# A two-helix minibinder against a nematode proteasome subunit

Target, 26S proteasome non-ATPase regulatory subunit 8 from Ascaridoidea: MQKLDVIHKKLLDEWKKDEKRDLKLVGRILQDAKDAMNNMDSLKGLSDAALVTIHRDLFEIDALYAALRADFDGFHEAITIVLNFYESYSSGGESPNKYLMIGLDLMYLLATNHLAEFHMLLERVDQSIQQSNPYISTPVKLEQSLIEGVYNKVVALILSSHPPPSPFFSATSALLISPSSLPPLLNSNVFT

Starting binder, 63 residues: MSELEKELDELLDEAADVKMEKMEKKDDDEDNREWLKIITKLMKVLFKMQREQRKEEEEEEER

Backbone model:
């Protein structure tokens, strides 16, 4: 049985090849690593610090591998582990991949219409990073574009003149609705 | 890098258009697959951007 640290080194060596990496080989190494994590003999003699590093690297690469293959179910499983990991070990150095991983999860949550989770995750990111980091600002821009599109559709529908609008509709069609605060039609029509 | 930024902006516009078309049509299966394809492309562009940022930082260190 190969030790988990040997499998981890194999994974990092293949992943470092960037565009030259063999994705079929990456998939096999990832599976071998997951099998080894369930085998106590493969974990024998590894320090807690080594296990933390190996698990972080493994599931970061697992998430990226799933994203490259458009495997949204596999991505969701891996990214959940990664983000919980960042929360549990946040007192050490941050992973250089942290904001890419958060950005990819934000994209996944938009793709699957989990808007409550999208905003909960976004609240955990500093406002300055949301504006300046392209991994975070991209999913934010996408969500804003979707909200603006729905707002324009709602305004066009209200301005249809059959029947005449009530005083409440006049306030709704004017300046009281901002694109970022259109609540009901976004949930039923845009994000399904 | 500016090529990747252009690709990102184009994909953002395309994604919003596809989602708005889904809102007008009642056929969910075709629109869901197209929407998910565009999201996957966006994720890949973000991944490429991180790679390019790392390369640029390495080149600046050599100077």
């Amino acid at each position: 049985m190969q030790k988990l640290d040997v499998i981890h080194k194999k994974l990092l060596d293949e992943w470092k090849k960037d565009e030259k990496r063999d994705l079929k080989l990456v998939g096999r190494i990832l599976q071998d690593a997951k099998d080894a994590m369930n085998n106590m003999d493969s974990l024998k003699g590894l320090s807690d610090a080594a296990l933390v590093t190996i698990h972080r690297d493994l599931f970061e690469i697992d998430a990226l591998y799933a994203a490259l293959r458009a495997d949204f179910d596999g991505f969701h499983e891996a990214i959940t582990i990664v983000l919980n990991f960042y929360e549990s070990y946040s007192s050490g150095g941050e992973s250089p991949n942290k904001y890419l991983m958060i950005g990819l999860d934000l994209m996944y949550l938009l793709a699957t219409n989990h808007l409550a989770e999208f905003h909960m995750l976004l609240e955990r990111v500093d406002q300055s990073i949301q504006q300046s980091n392209p991994y975070i600002s991209t999913p934010v821009k996408l969500e804003q574009s979707l909200i603006e599109g729905v707002y324009n559709k709602v305004v066009a529908l209200i301005l249809s003149s059959h029947p005449p609008p009530s005083p409440f509709f006049s306030a709704t069609s004017a300046l009281l609705i901002s694109p970022s605060s259109l609540p009901p039609l976004l949930n039923s029509n845009v994000f399904t | 890098m500016s090529e990747l930024e252009k690709e990102l902006d184009e994909l953002l516009d395309e994604a919003a258009d596809v989602k708005m078309e889904k809102m007008e049509k009642k056929d969910d299966d075709e629109d869901n697959r197209e929407w998910l394809k565009i999201i996957t492309k966006l994720m890949k562009v973000l991944f490429k951007m991180q790679r390019e940022q790392r390369k640029e930082e390495e080149e600046e260190e050599e100077r």

The site was largely helical and hydrophobic. Binder helix 1 ran along the target from T138 to K153, while helix 2 crossed target F72, M107, A111 and Y135. All structures and binding changes came from a computational model, and none was measured.

## Both helices around target L142

After L12→Y and M49→K, the binder was predicted to bind more loosely. In helix 1, L12 had rested against target T138, K141 and L142; in helix 2, M49 had touched target P134. The variant could not be placed reliably, so neither a bulky ring nor an added charge could be singled out as the cause.

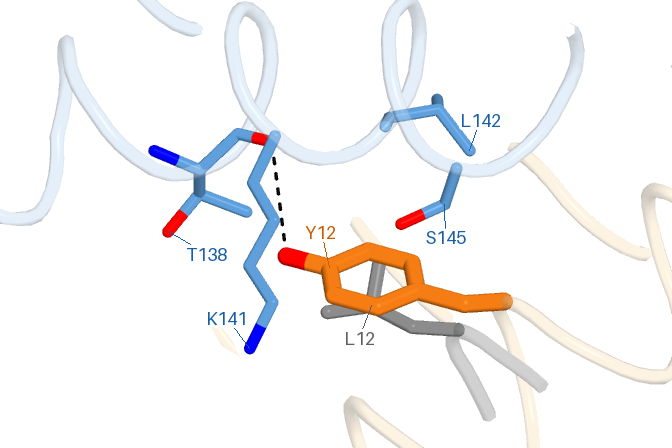
L12→Y near target T138, K141 and L142, with the old side chain gray, the new one orange and target residues blue. Each close-up shows one of several predicted models, with close polar atoms joined by dashes; the text follows the consensus of the predictions, so the two can differ.

The K19→L, W35→Y variant was computed to be the stronger binder and became the working design. Where K19 had touched target L146, leucine also reached L110, A111 and L142, a nonpolar patch that plausibly suited it. In helix 2, W35 had hydrogen-bonded to the backbone of target A111. Y35 bonded to that of M107 instead, while still lying against A111 and L142. The whole binder shifted, so other contacts changed too.

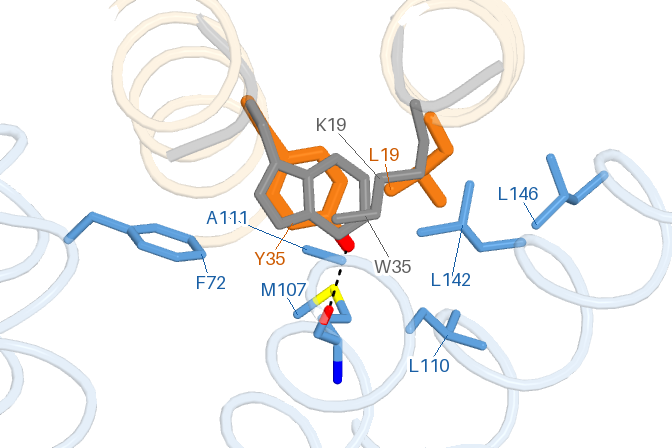
W35→Y and K19→L near target M107, A111, L142 and L146, with the old binder laid onto the new pose.

## Beside target L68 and L110

According to the prediction, T40→S with L46→M bound far worse than the working design. In helix 2, T40 had touched target L68 and hydrogen-bonded to the A67 backbone, while L46 lay against target P134 and Y135. Serine lacks threonine's methyl group and methionine is more flexible than leucine, but without a dependable pose the size of the loss went unexplained.

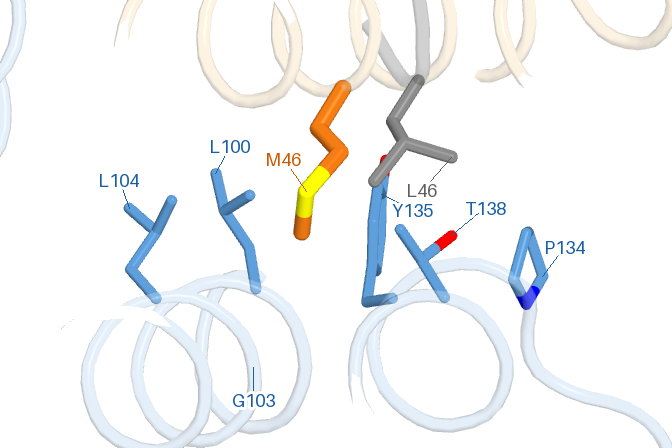
L46→M near target P134, Y135 and T138.

L19→R with M23→V probably made a much worse binder. The model found no convincing arrangement for it. Arginine brought a charge to the nonpolar patch around target L110 and L146, and valine may have been too short to replace M23 against target V150.

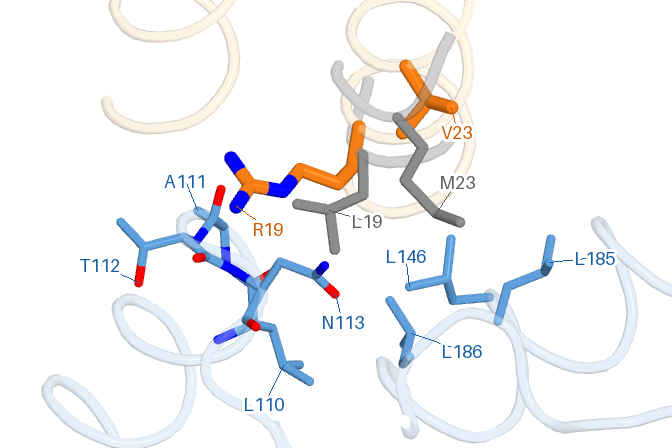
L19→R and M23→V near target L110, A111 and L146, with the variant laid onto the earlier design's pose.

The complex bearing L8→Q and M23→R was predicted to be tighter, and both substitutions were kept. L8 had only grazed target T138, whereas glutamine hydrogen-bonded to it. R23 traded methionine's contact with target V150 for hydrogen bonds to N113 and the L110 backbone. Binder K22 also gained a bond to the target A111 backbone. Long polar side chains appeared to suit these edges of the site.

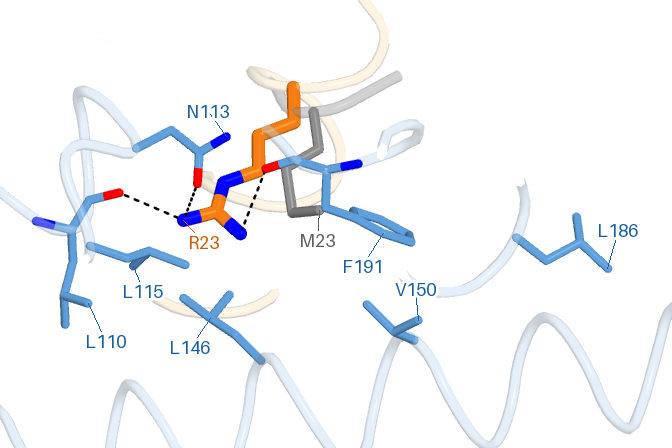
M23→R near target L110, N113 and V150.

The model suggested that T40→L with F47→E enhanced recognition of the target, and this became the working design. T40, which had by then lost its hydrogen bond, touched target L68; leucine covered both A67 and L68. Binder position 47 merely brushed target Y135 before and after. Added hydrophobic contact at 40 was a plausible explanation, though it was not tested alone.

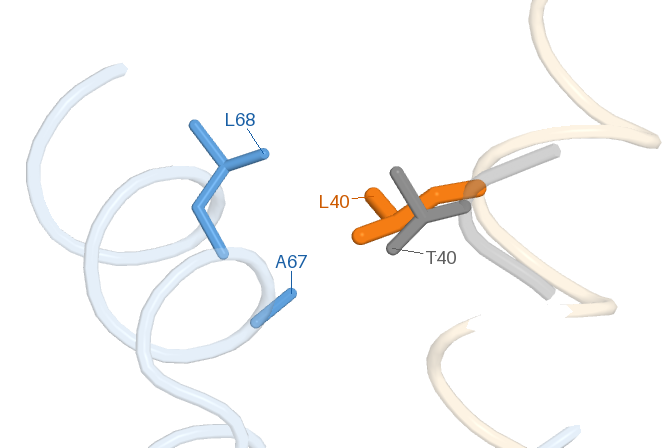
T40→L beside target A67 and L68.

## Facing target A111 and F72

After D9→N and L19→E, predicted binding was far looser. Neither residue at binder position 9 held a lasting target contact. E19 stayed against target A111 and L146 but lost L110. Burying a carboxylate is costly, and the arginine variant had also fared badly, which suggested that position 19 preferred an uncharged, hydrophobic residue.

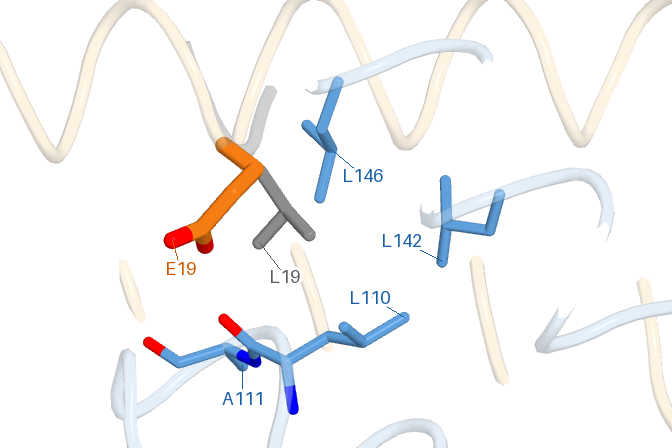
L19→E near target L110, A111 and L146.

The K22→V, L42→R variant was computed to be a much weaker binder. K22 in helix 1 had hydrogen-bonded to the target A111 backbone, which a valine side chain cannot do. Arginine added length and charge where L42 in helix 2 had met target T138. The variant's placement was uncertain, and either substitution could have been responsible.

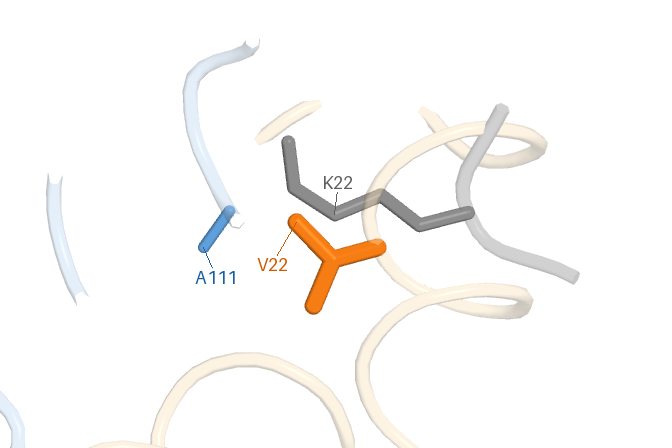
K22→V beside target A111.

According to the prediction, L36→H with E47→Y bound far worse than the working design. L36 had nestled among target A67, A70, F72 and F75. Histidine gained a hydrogen bond to the A67 backbone but lost F75, and binder Y35 slipped away from target M107 and L142. Y47, like E47, scarcely reached target Y135. A polar ring may have fitted the hydrophobic pocket at 36 poorly despite its new bond.

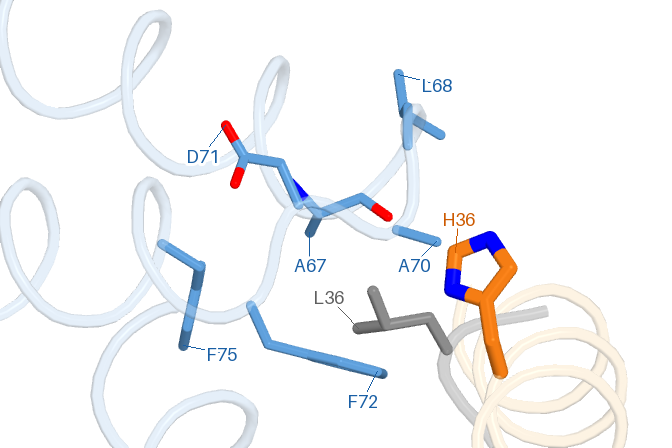
L36→H among target A67, A70, F72 and F75.

## Along the length of the interface

L12→I with M43→I probably made a better binder, and the pair was carried forward. I12 kept leucine's contacts with target T138, K141 and L142. In helix 2, I43 retained target L100 and L104 but lost Y135. Nearby in helix 1, D9 formed a salt bridge with target K141. The branched side chains may have adjusted the fit, but their own contacts did not explain the gain.

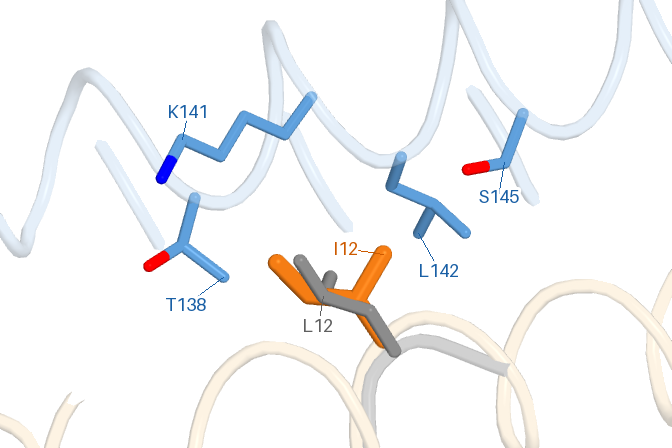
L12→I near target T138, K141 and L142.

The complex bearing M20→Y and L46→A was predicted to be about as tight as before, so the working design stayed. M20 had lain against target L146, G149 and V150. Tyrosine exchanged V150 for F191 and hydrogen-bonded to the backbone of S145, L146 and G149. A46 kept target P134 and Y135 but lost T138. The effects may have cancelled, or both may have been small.

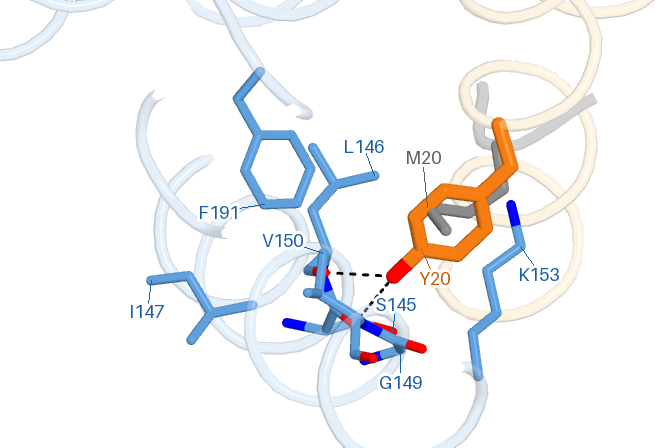
M20→Y near target S145, L146, G149 and F191.

The model suggested that L36→M with M49→I left recognition essentially unchanged, and neither was kept. M36 touched target A67, A70, F72 and F75 just as leucine had, and I49 still met target P134. Unlike histidine, methionine preserved the nonpolar character of position 36.

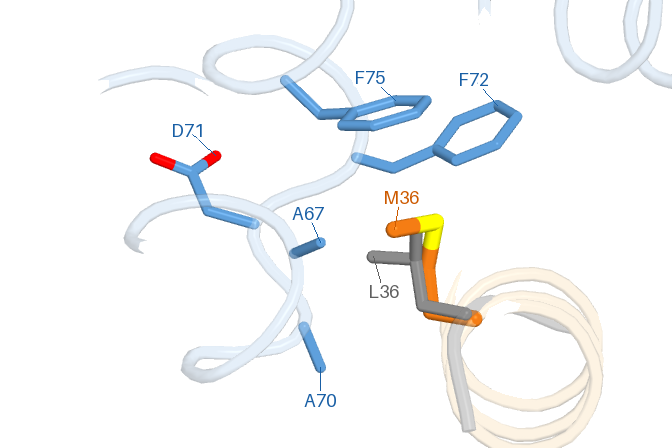
L36→M among target A67, A70, F72 and F75.

After I43→M and L46→A, the binder was expected to bind much as before, and the working design again stood. M43 added target G103 and Y135 to its contacts with L100 and L104, while A46 again lost target T138. Binder D9 lost its salt bridge to target K141, but Q8 gained a hydrogen bond there. Position 43 seemed to accept either hydrophobic residue, and 46 to tolerate a small one.

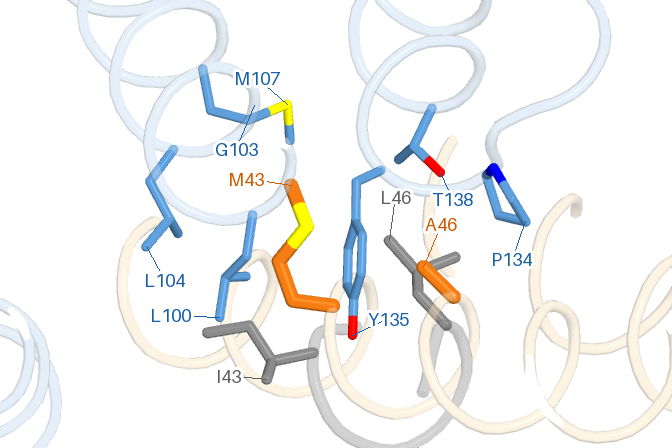
I43→M and L46→A near target L100, L104, Y135 and T138.

## Around target M107

The K22→N, I39→F variant was computed to be far weaker than the working design. The shorter N22 lost lysine's hydrogen bond to the target A111 backbone. In helix 2, F39 kept target M107 but exchanged F75 for L104, and binder L36 lost target A67 and F75. The ring may have crowded this pocket, although the missing bond could also have mattered.

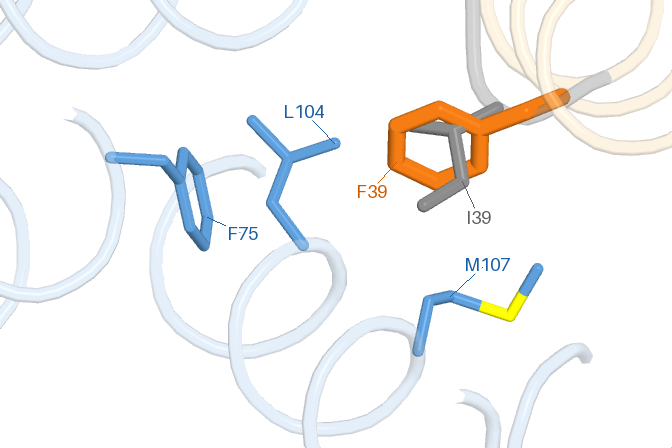
I39→F near target F75, L104 and M107.

According to the prediction, D9→K with Y35→I bound worse than the working design. K9 lost aspartate's salt bridge with target K141, as expected of like charges. I35 touched target F72, giving up tyrosine's backbone hydrogen bond to M107 and its packing against M107, A111 and L142. Either loss could have contributed.

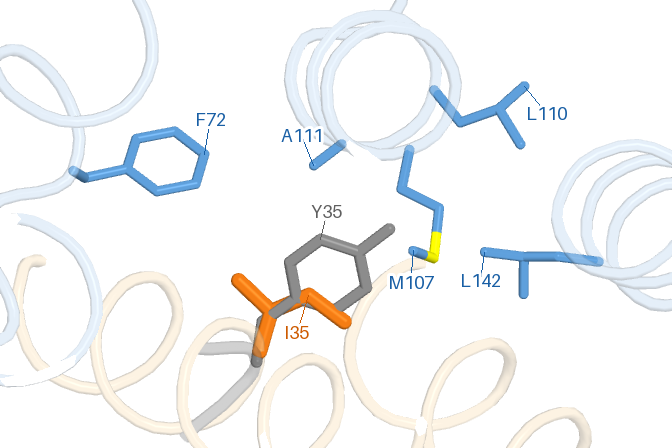
Y35→I near target F72, M107, A111 and L142.

## The interface as a whole

The best design carried L8→Q, L12→I, K19→L, M23→R, W35→Y, T40→L, M43→I and F47→E. It was predicted to bind far better than the starting binder, with a confidently modelled interface.

Final binder: MSELEKEQDELIDEAADVLMEKREKKDDDEDNREYLKIILKLIKVLEKMQREQRKEEEEEEER

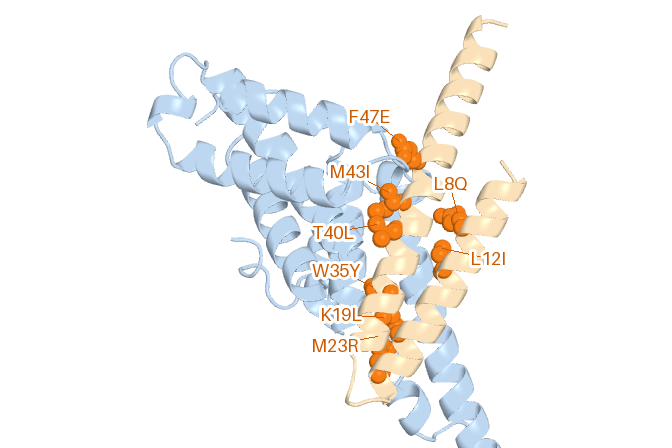
The final complex, with the target pale blue, the binder pale orange and side chains differing from the start as orange spheres.

Because substitutions came in pairs, preferences at single positions remained inferences. The predictions favored a hydrophobic core, with binder I12 against target L142, L19 against L110, A111 and L146, and Y35 anchored to the M107 backbone. Along helix 2, they favored nonaromatic hydrophobic residues at 36, 39, 40, 42 and 43, covering target A67, L68, F75, L104, M107 and T138.

At the edges, they favored polar side chains able to reach a partner: binder Q8 to target T138, D9 to K141, K22 to the A111 backbone and R23 to N113. Binder positions 20, 46 and 49 tolerated some changes, and 47 made little contact. The predictions argued against charge at 19 or 42, histidine at 36, large rings at 12 or 39, and shorter replacements for K22 or Y35.